ClpS minibinder design

The target is the ATP-dependent Clp protease adapter protein ClpS from Rhizobium.

Target sequence: MANQVDLSPKTVTKPKVERPRLYKVLLHNDDYTPREFVVLVLKVVFRMGAETSQRVMMTAHRMGSCVVVVCTKDVAETKVKEAMDLAKEAAFPLLFTAEPEE

Starting binder: DEEEDYFKAFQKFLDKRKASERTKKLFEKIFEEYPKDFVEFVKKFLEAEKNGKPPANTFGSPRRRLRRRRQ

The two are predicted to dock like this:
């Protein structure tokens, strides 16, 4: 009698390496959002000072995007939503994204 | 006080758009922390909304001047 092992062996679950994944928040350039509004969002949502907020905004203008902050996933998603909700109410197409830093 | 008047005008705008309470609080925080910068934004924003004009000094555009040479 063949030993018919119908077991789907439990797929070996790799040992779980648990460490916090960090996420980059990116600011993306667009042609419609006023620069002053971008700077205000950076100052209030991302706690930037006046010089840093201007530099980040101008970098995104020049390069198409700029890293704003690196933080945990939950914080990144919350900050992105806060920034984009502000823009939504003013009908601006301002875009922030969060993506893994890896 | 002029700053407060502009903030109240912007709050009326937010009410008409049915902004969430969370979003209203964020704009309130902007006004509390950066009142001059916020008022400058609101002045330009409300003027553009009233006249149907696109915003000036936009993110991706080079420099753009306001056109008011005939008033």
């Amino acid at each position: 009698m063949a030993n018919q092992v119908d077991l789907s062996p439990k797929t070996v679950t790799k040992p779980k390496v648990e460490r916090p994944r960090l996420y980059k928040v990116l600011l993306h350039n667009d042609d419609y959002t006023p620069r002053e509004f971008v700077v205000l969002v950076l100052k209030v949502v991302f706690r930037m000072g006046a010089e840093t907020s201007q530099r980040v905004m101008m970098t995104a203008h020049r390069m198409g995007s700029c890293v704003v902050v690196v933080c945990t996933k939950d914080v990144a998603e919350t900050k992105v939503k806060e920034a984009m909700d502000l823009a939504k109410e003013a009908a601006f197409p301002l875009l922030f994204t969060a993506e893994p830093e890896e | 006080d002029e700053e407060e008047d502009y903030f109240k005008a912007f709050q009326k705008f937010l009410d008409k758009r049915k902004a969430s309470e969370r979003t209203k609080k964020l704009f309130e925080k902007i006004f509390e922390e950066y009142p001059k910068d916020f008022v400058e934004f609101v002045k330009k924003f409300l003027e553009a909304e009233k006249n149907g004009k696109p915003p000036a000094n936009t993110f991706g555009s080079p420099r753009r001047r306001l056109r008011r040479r005939r008033q």

All structures and outcomes here are computed rather than measured, with each effect on binding judged from a predicted complex.

Round 1. R22F+F59A scores far below the starting design, which remains the current lead. Binder R22, in helix 2, only grazes the target, whereas loop residue F59 nestles among target residues including L27, V38, M57 and L94. The variant cannot be placed with confidence. Alanine probably leaves this hydrophobic pocket unfilled, though the two swaps cannot be separated.

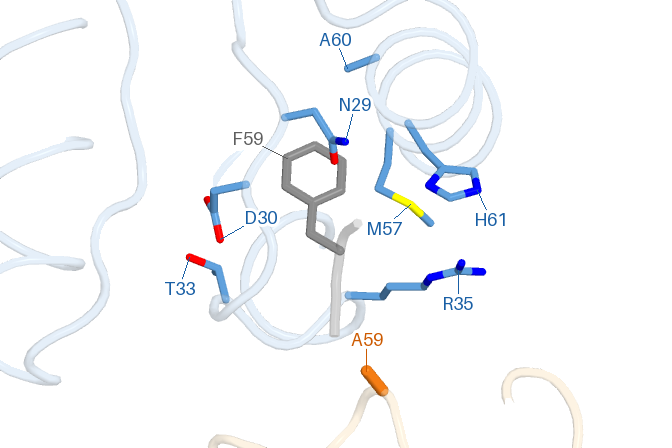
F59A laid onto the earlier design's pose near target N29, T33, M57 and H61, with the old side chain gray, the new one orange and target residues blue. Throughout, dashed lines are the polar contacts of just the one model drawn; the text counts only contacts that most of the models share.

Round 2. E33D is expected to reduce affinity and is dropped. Binder E33, in helix 2, forms a salt bridge with target R47. Aspartate keeps the charge but is one carbon shorter, and apparently cannot reach, as it makes no lasting contact. Binder I30 also loses its packing against target L86.

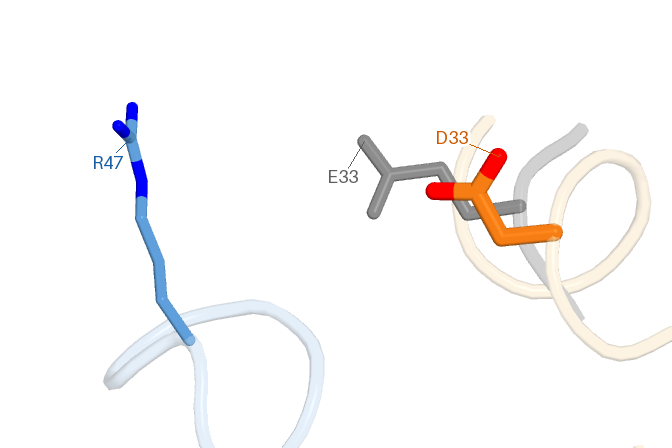
E33D with target R47.

Round 3. N57E ranks worse than the current lead. Binder loop residue N57 shares a backbone hydrogen bond with target R35, rests against that residue and hydrogen-bonds to target E36. Glutamate keeps only the backbone bond and brings a negative charge close to E36. Trading a hydrogen bond for repulsion plausibly explains the result, and binder G60 also loses its bond to target N29.

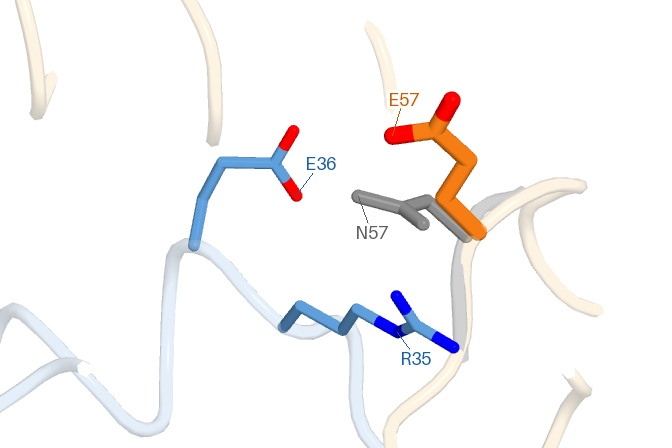
N57E with target R35 and E36.

Round 4. With Y34F, predicted affinity decreases. Binder Y34, in the loop after helix 2, lies against target K43 and V44. Phenylalanine, which lacks the hydroxyl, keeps both contacts and adds target L40. Elsewhere, binder R17 and D37 lose packing on target E89 and L40 respectively, and binder R63 nears the like-charged target R35. The cost may lie in these shifts, since the ring's own contacts do not explain it.

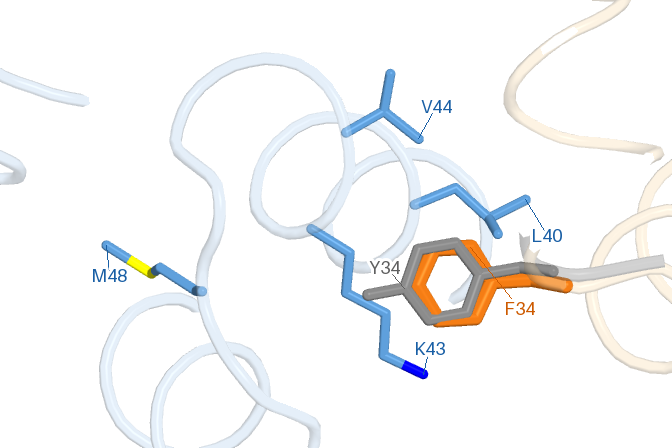
Y34F with target L40, K43, V44 and M48.

Round 5. R17A+N57Q is expected to be a much weaker binder than the current lead. Binder R17, in helix 1, forms a salt bridge with target E89 and hydrogen-bonds to the backbone of K88 and E89, while alanine merely brushes E89. In the binder loop, Q57 retains only the backbone bond to target R35, and G60 loses its bond to target N29. Removing the arginine looks costly, but either swap could contribute.

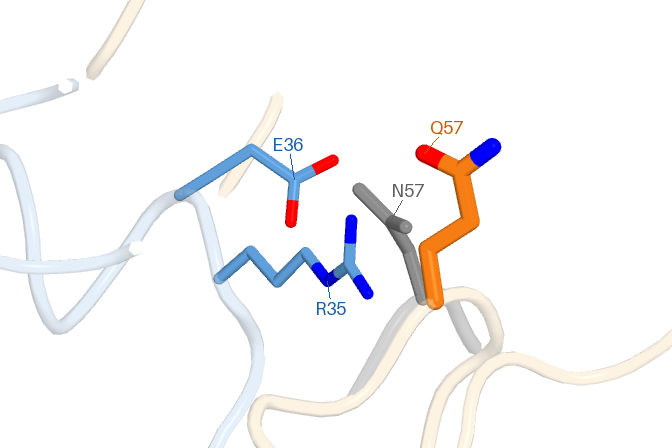
N57Q with target R35 and E36.

Round 6. E33D+F59W scores below the current lead. Binder D33 again misses target R47. The larger W59 stays in the pocket and hydrogen-bonds to target N29, but gives up the backbone bond to target H61. Binder F45 also loses contact with target F92. Since E33D ranks worse on its own, this shows only that tryptophan does not make up for it.

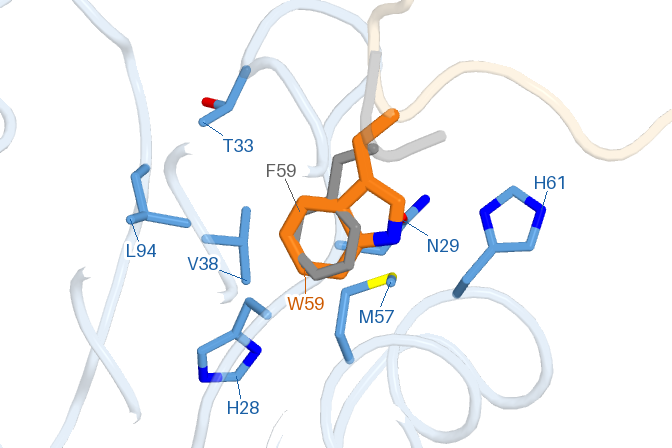
F59W with target H28, N29, T33, V38, M57, H61 and L94.

Round 7. R22W+G60T ranks far worse, and the current lead stands. Binder G60 follows the pocket residue and uses its backbone to hydrogen-bond with target N29 and D30. The variant has no reliable placement, so its contacts are unknown. A branched threonine may distort the loop, or a bulky aromatic may not suit binder position 22, as could also be true in round 1.

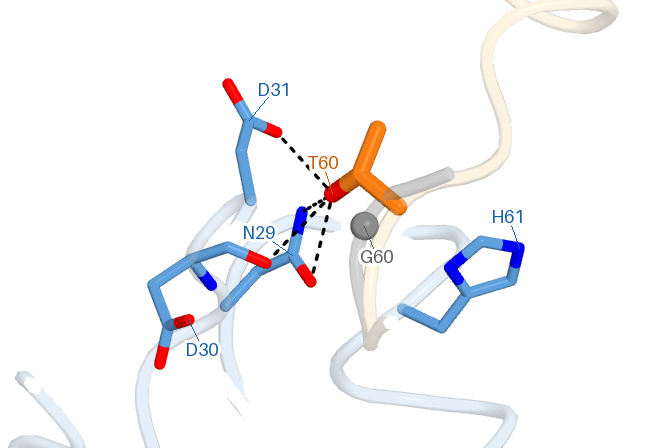
G60T with target N29, D30, D31 and H61.

Round 8. For F45L+F59Y, predicted affinity decreases sharply. Binder F45, in helix 3, covers target A90 and F92, whereas leucine reaches only F92. Binder Y59 remains in the pocket and adds hydrogen bonds to the backbone of target H28 and N29. Those bonds may not repay the cost of burying a hydroxyl, or the thinner packing at position 45 may be responsible.

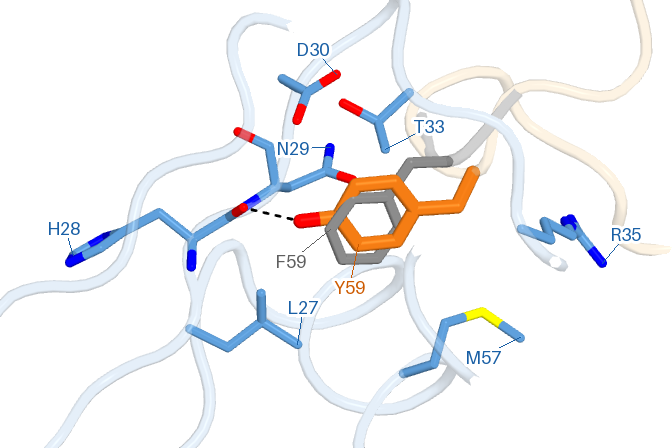
F59Y with target L27, H28, N29, D30, T33, R35 and M57.

Round 9. K44H ranks about level with the current lead and is not kept. Binder K44, in helix 3, forms a salt bridge with target E36, and histidine replaces it with a hydrogen bond. Although binder G60 loses its bond to target N29, a polar partner for E36 seems sufficient here.

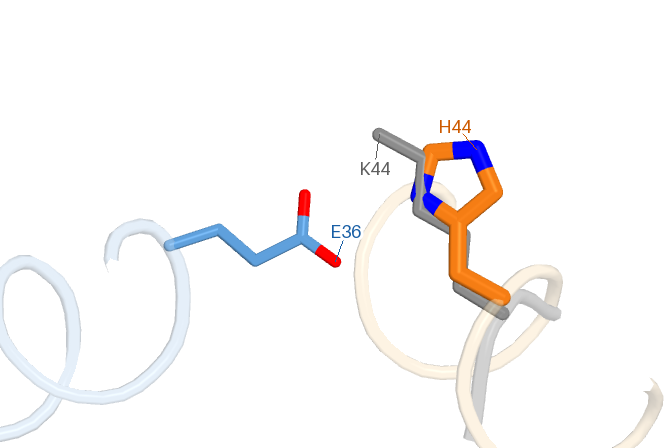
K44H with target E36.

Round 10. D37E+F59L scores above the starting design and becomes the current lead. In helix 3, binder E37 keeps the salt bridge that D37 makes with target K43, but no longer rests on target L40. Binder L59 touches less of the pocket than phenylalanine, packing against target N29, V38 and M57, yet preserves the backbone bonds to T33 and H61. Leucine may fit with less strain, or glutamate may reach the lysine more comfortably; neither swap is tested alone. Binder N57 also loses its hydrogen bond to target E36.

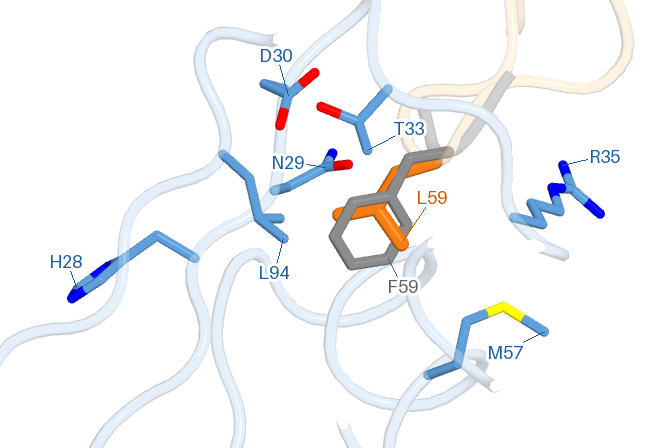
F59L with target H28, N29, D30, T33, R35, M57 and L94.

Round 11. N57Q+L59F is expected to reduce affinity, so the current lead is unchanged. Phenylalanine regains its broad pocket contacts, including target L27 and L94, while binder Q57 keeps the backbone bond to target R35 but stops packing against it. The result fits a preference for leucine, although glutamine could equally be the cause. More contacts evidently do not guarantee a better rank.

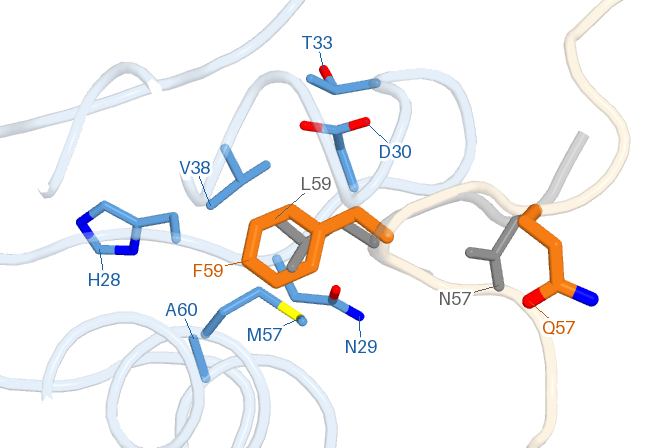
L59F+N57Q with target H28, N29, D30, T33, V38, M57 and A60.

Round 12. T23N+L66M leaves predicted affinity essentially unchanged, and neither swap is adopted. Binder T23, in helix 2, touches target L86 and E89. Asparagine gives up L86 and gains a hydrogen bond to E89, possibly an even trade. Binder position 66, in helix 4, has no consistent target contact as either leucine or methionine.

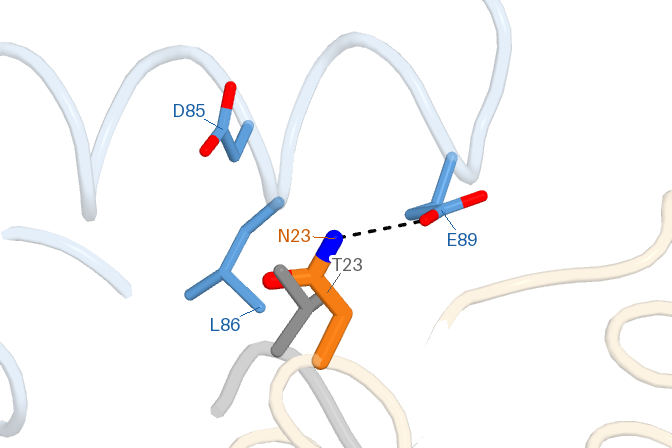
T23N with target D85, L86 and E89.

Round 13. E33F+F45L scores far below the current lead. In that lead, binder E33 has no salt bridge and only skims target V44, and phenylalanine finds no stable partner. Binder L45 again holds target F92 but loses A90, and binder E40 comes near the like-charged target E36. The large drop echoes round 8 and casts suspicion on F45L, though an exposed aromatic at position 33 may also be unfavorable.

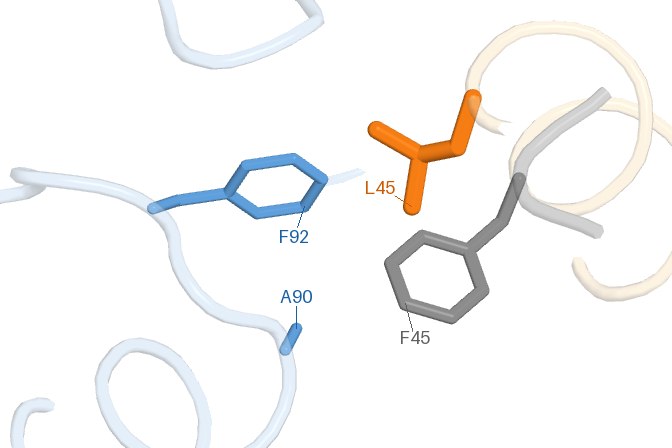
F45L with target A90 and F92.

Round 14. F45V+N57D is expected to be a weaker binder than the current lead. Like leucine, binder V45 touches target F92 but not A90. Binder D57 keeps the backbone bond to target R35 and loses the packing against it. Every variant with a smaller residue at position 45 ranks worse, which suggests the ring is useful, but each carries a second swap.

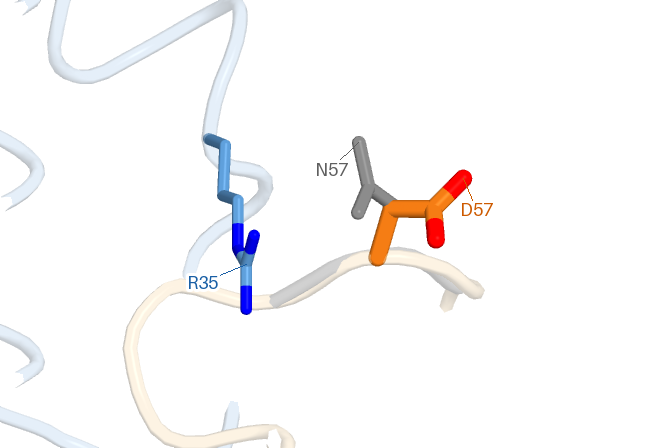
N57D with target R35.

Round 15. N57E, this time alongside E37 and L59, is expected to enhance affinity and joins the current lead. Binder E57 keeps the backbone bond to target R35, though not the packing, and binder I30 regains contact with target L86. Unlike in round 3, the asparagine has no hydrogen bond to target E36 to lose, and the glutamate shows no close approach to that acid. This may explain why the same swap has the opposite outcome. Attraction to R35 could help, but no salt bridge is seen.

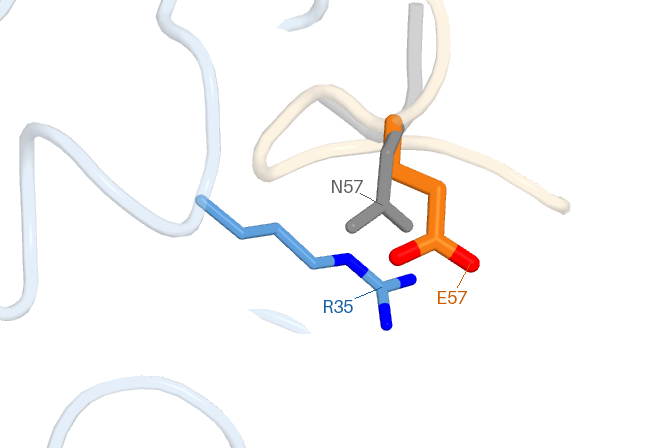
N57E with target R35.

Round 16. E57Y ranks far worse than the current lead. Tyrosine makes no persistent target contact, losing even the backbone bond to target R35 that N, D, Q and E all keep. Binder T58 loses packing on target T33, while in helix 2, R22 loses a salt bridge with target E82 and T23 leaves target L86. The bulky ring seems to unsettle the binder well beyond the loop.

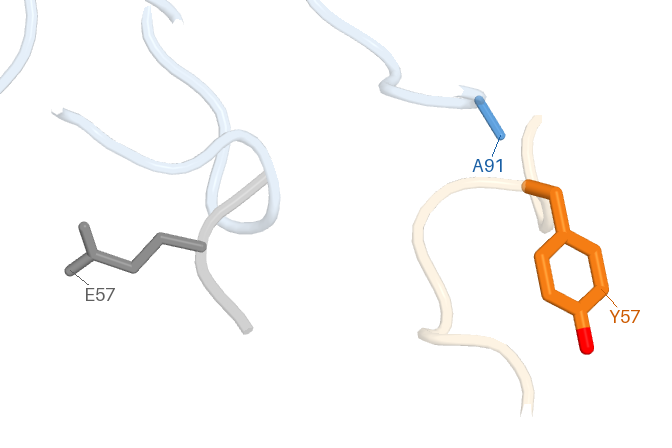
E57Y near target A91, with the old binder laid onto the new pose.

Round 17. F41L+G60S scores about the same as the current lead and is not carried forward. In helix 3, binder L41 keeps the contacts of F41 with target E36 and F37 and exchanges F92 for P34. Binder S60 loses the glycine's backbone bonds to target N29 and D30 and only grazes R35. Binder R17 loses its bonds to the target backbone and T23 leaves target E89, but binder L14 and F27 now pack on E89, which may compensate.

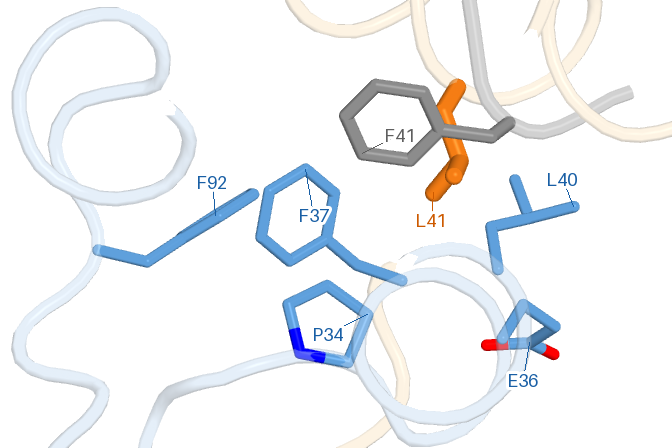
F41L with target P34, E36, F37, L40 and F92.

The best design overall is the one from round 15, carrying D37E+N57E+F59L. It ranks far better than the starting design, and its interface is predicted with confidence.

Final binder: DEEEDYFKAFQKFLDKRKASERTKKLFEKIFEEYPKEFVEFVKKFLEAEKNGKPPAETLGSPRRRLRRRRQ

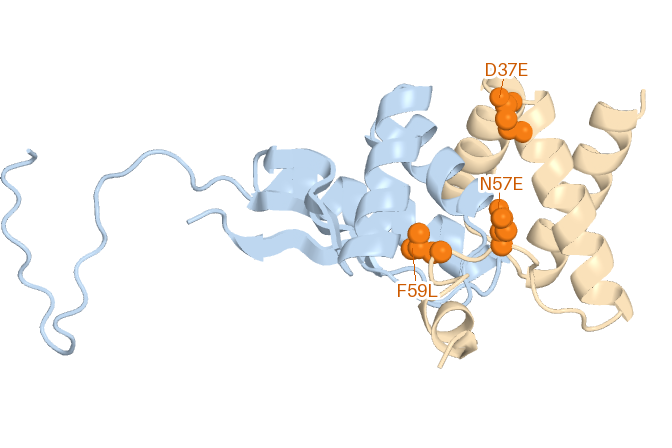
The whole final complex, with the target pale blue, the binder pale orange and side chains that differ from the start as orange spheres.

Against ClpS, the predictions favor a binder loop that hydrogen-bonds through its backbone to target N29, D30, T33, R35 and H61, and places a hydrophobic side chain from position 59 against target V38 and M57. Leucine fills that role in the best design, while variants with alanine, tyrosine or tryptophan rank worse, always with a second swap. Binder position 57 suits a polar residue that preserves the bond to R35: asparagine on the starting background, glutamate alongside E37 and L59. Tyrosine there is best avoided. Position 60 appears to tolerate serine as well as glycine, with threonine doubtful.

On the helices, the predictions favor hydrophobic cover from binder L26, F27, I30, F38 and F41 over target F37, L40, V44 and L86, with tyrosine retained at binder position 34 and phenylalanine at 45, over target A90 and F92. Around this patch, binder R17, R22 and K44 pair with target E89, E82 and E36 respectively, and histidine can stand in at 44. The salt bridges from binder positions 33 and 37 are absent from the final model and appear less essential. Paired swaps advise caution about truncating R17, shrinking F45 or placing aromatics at binder positions 22 and 33.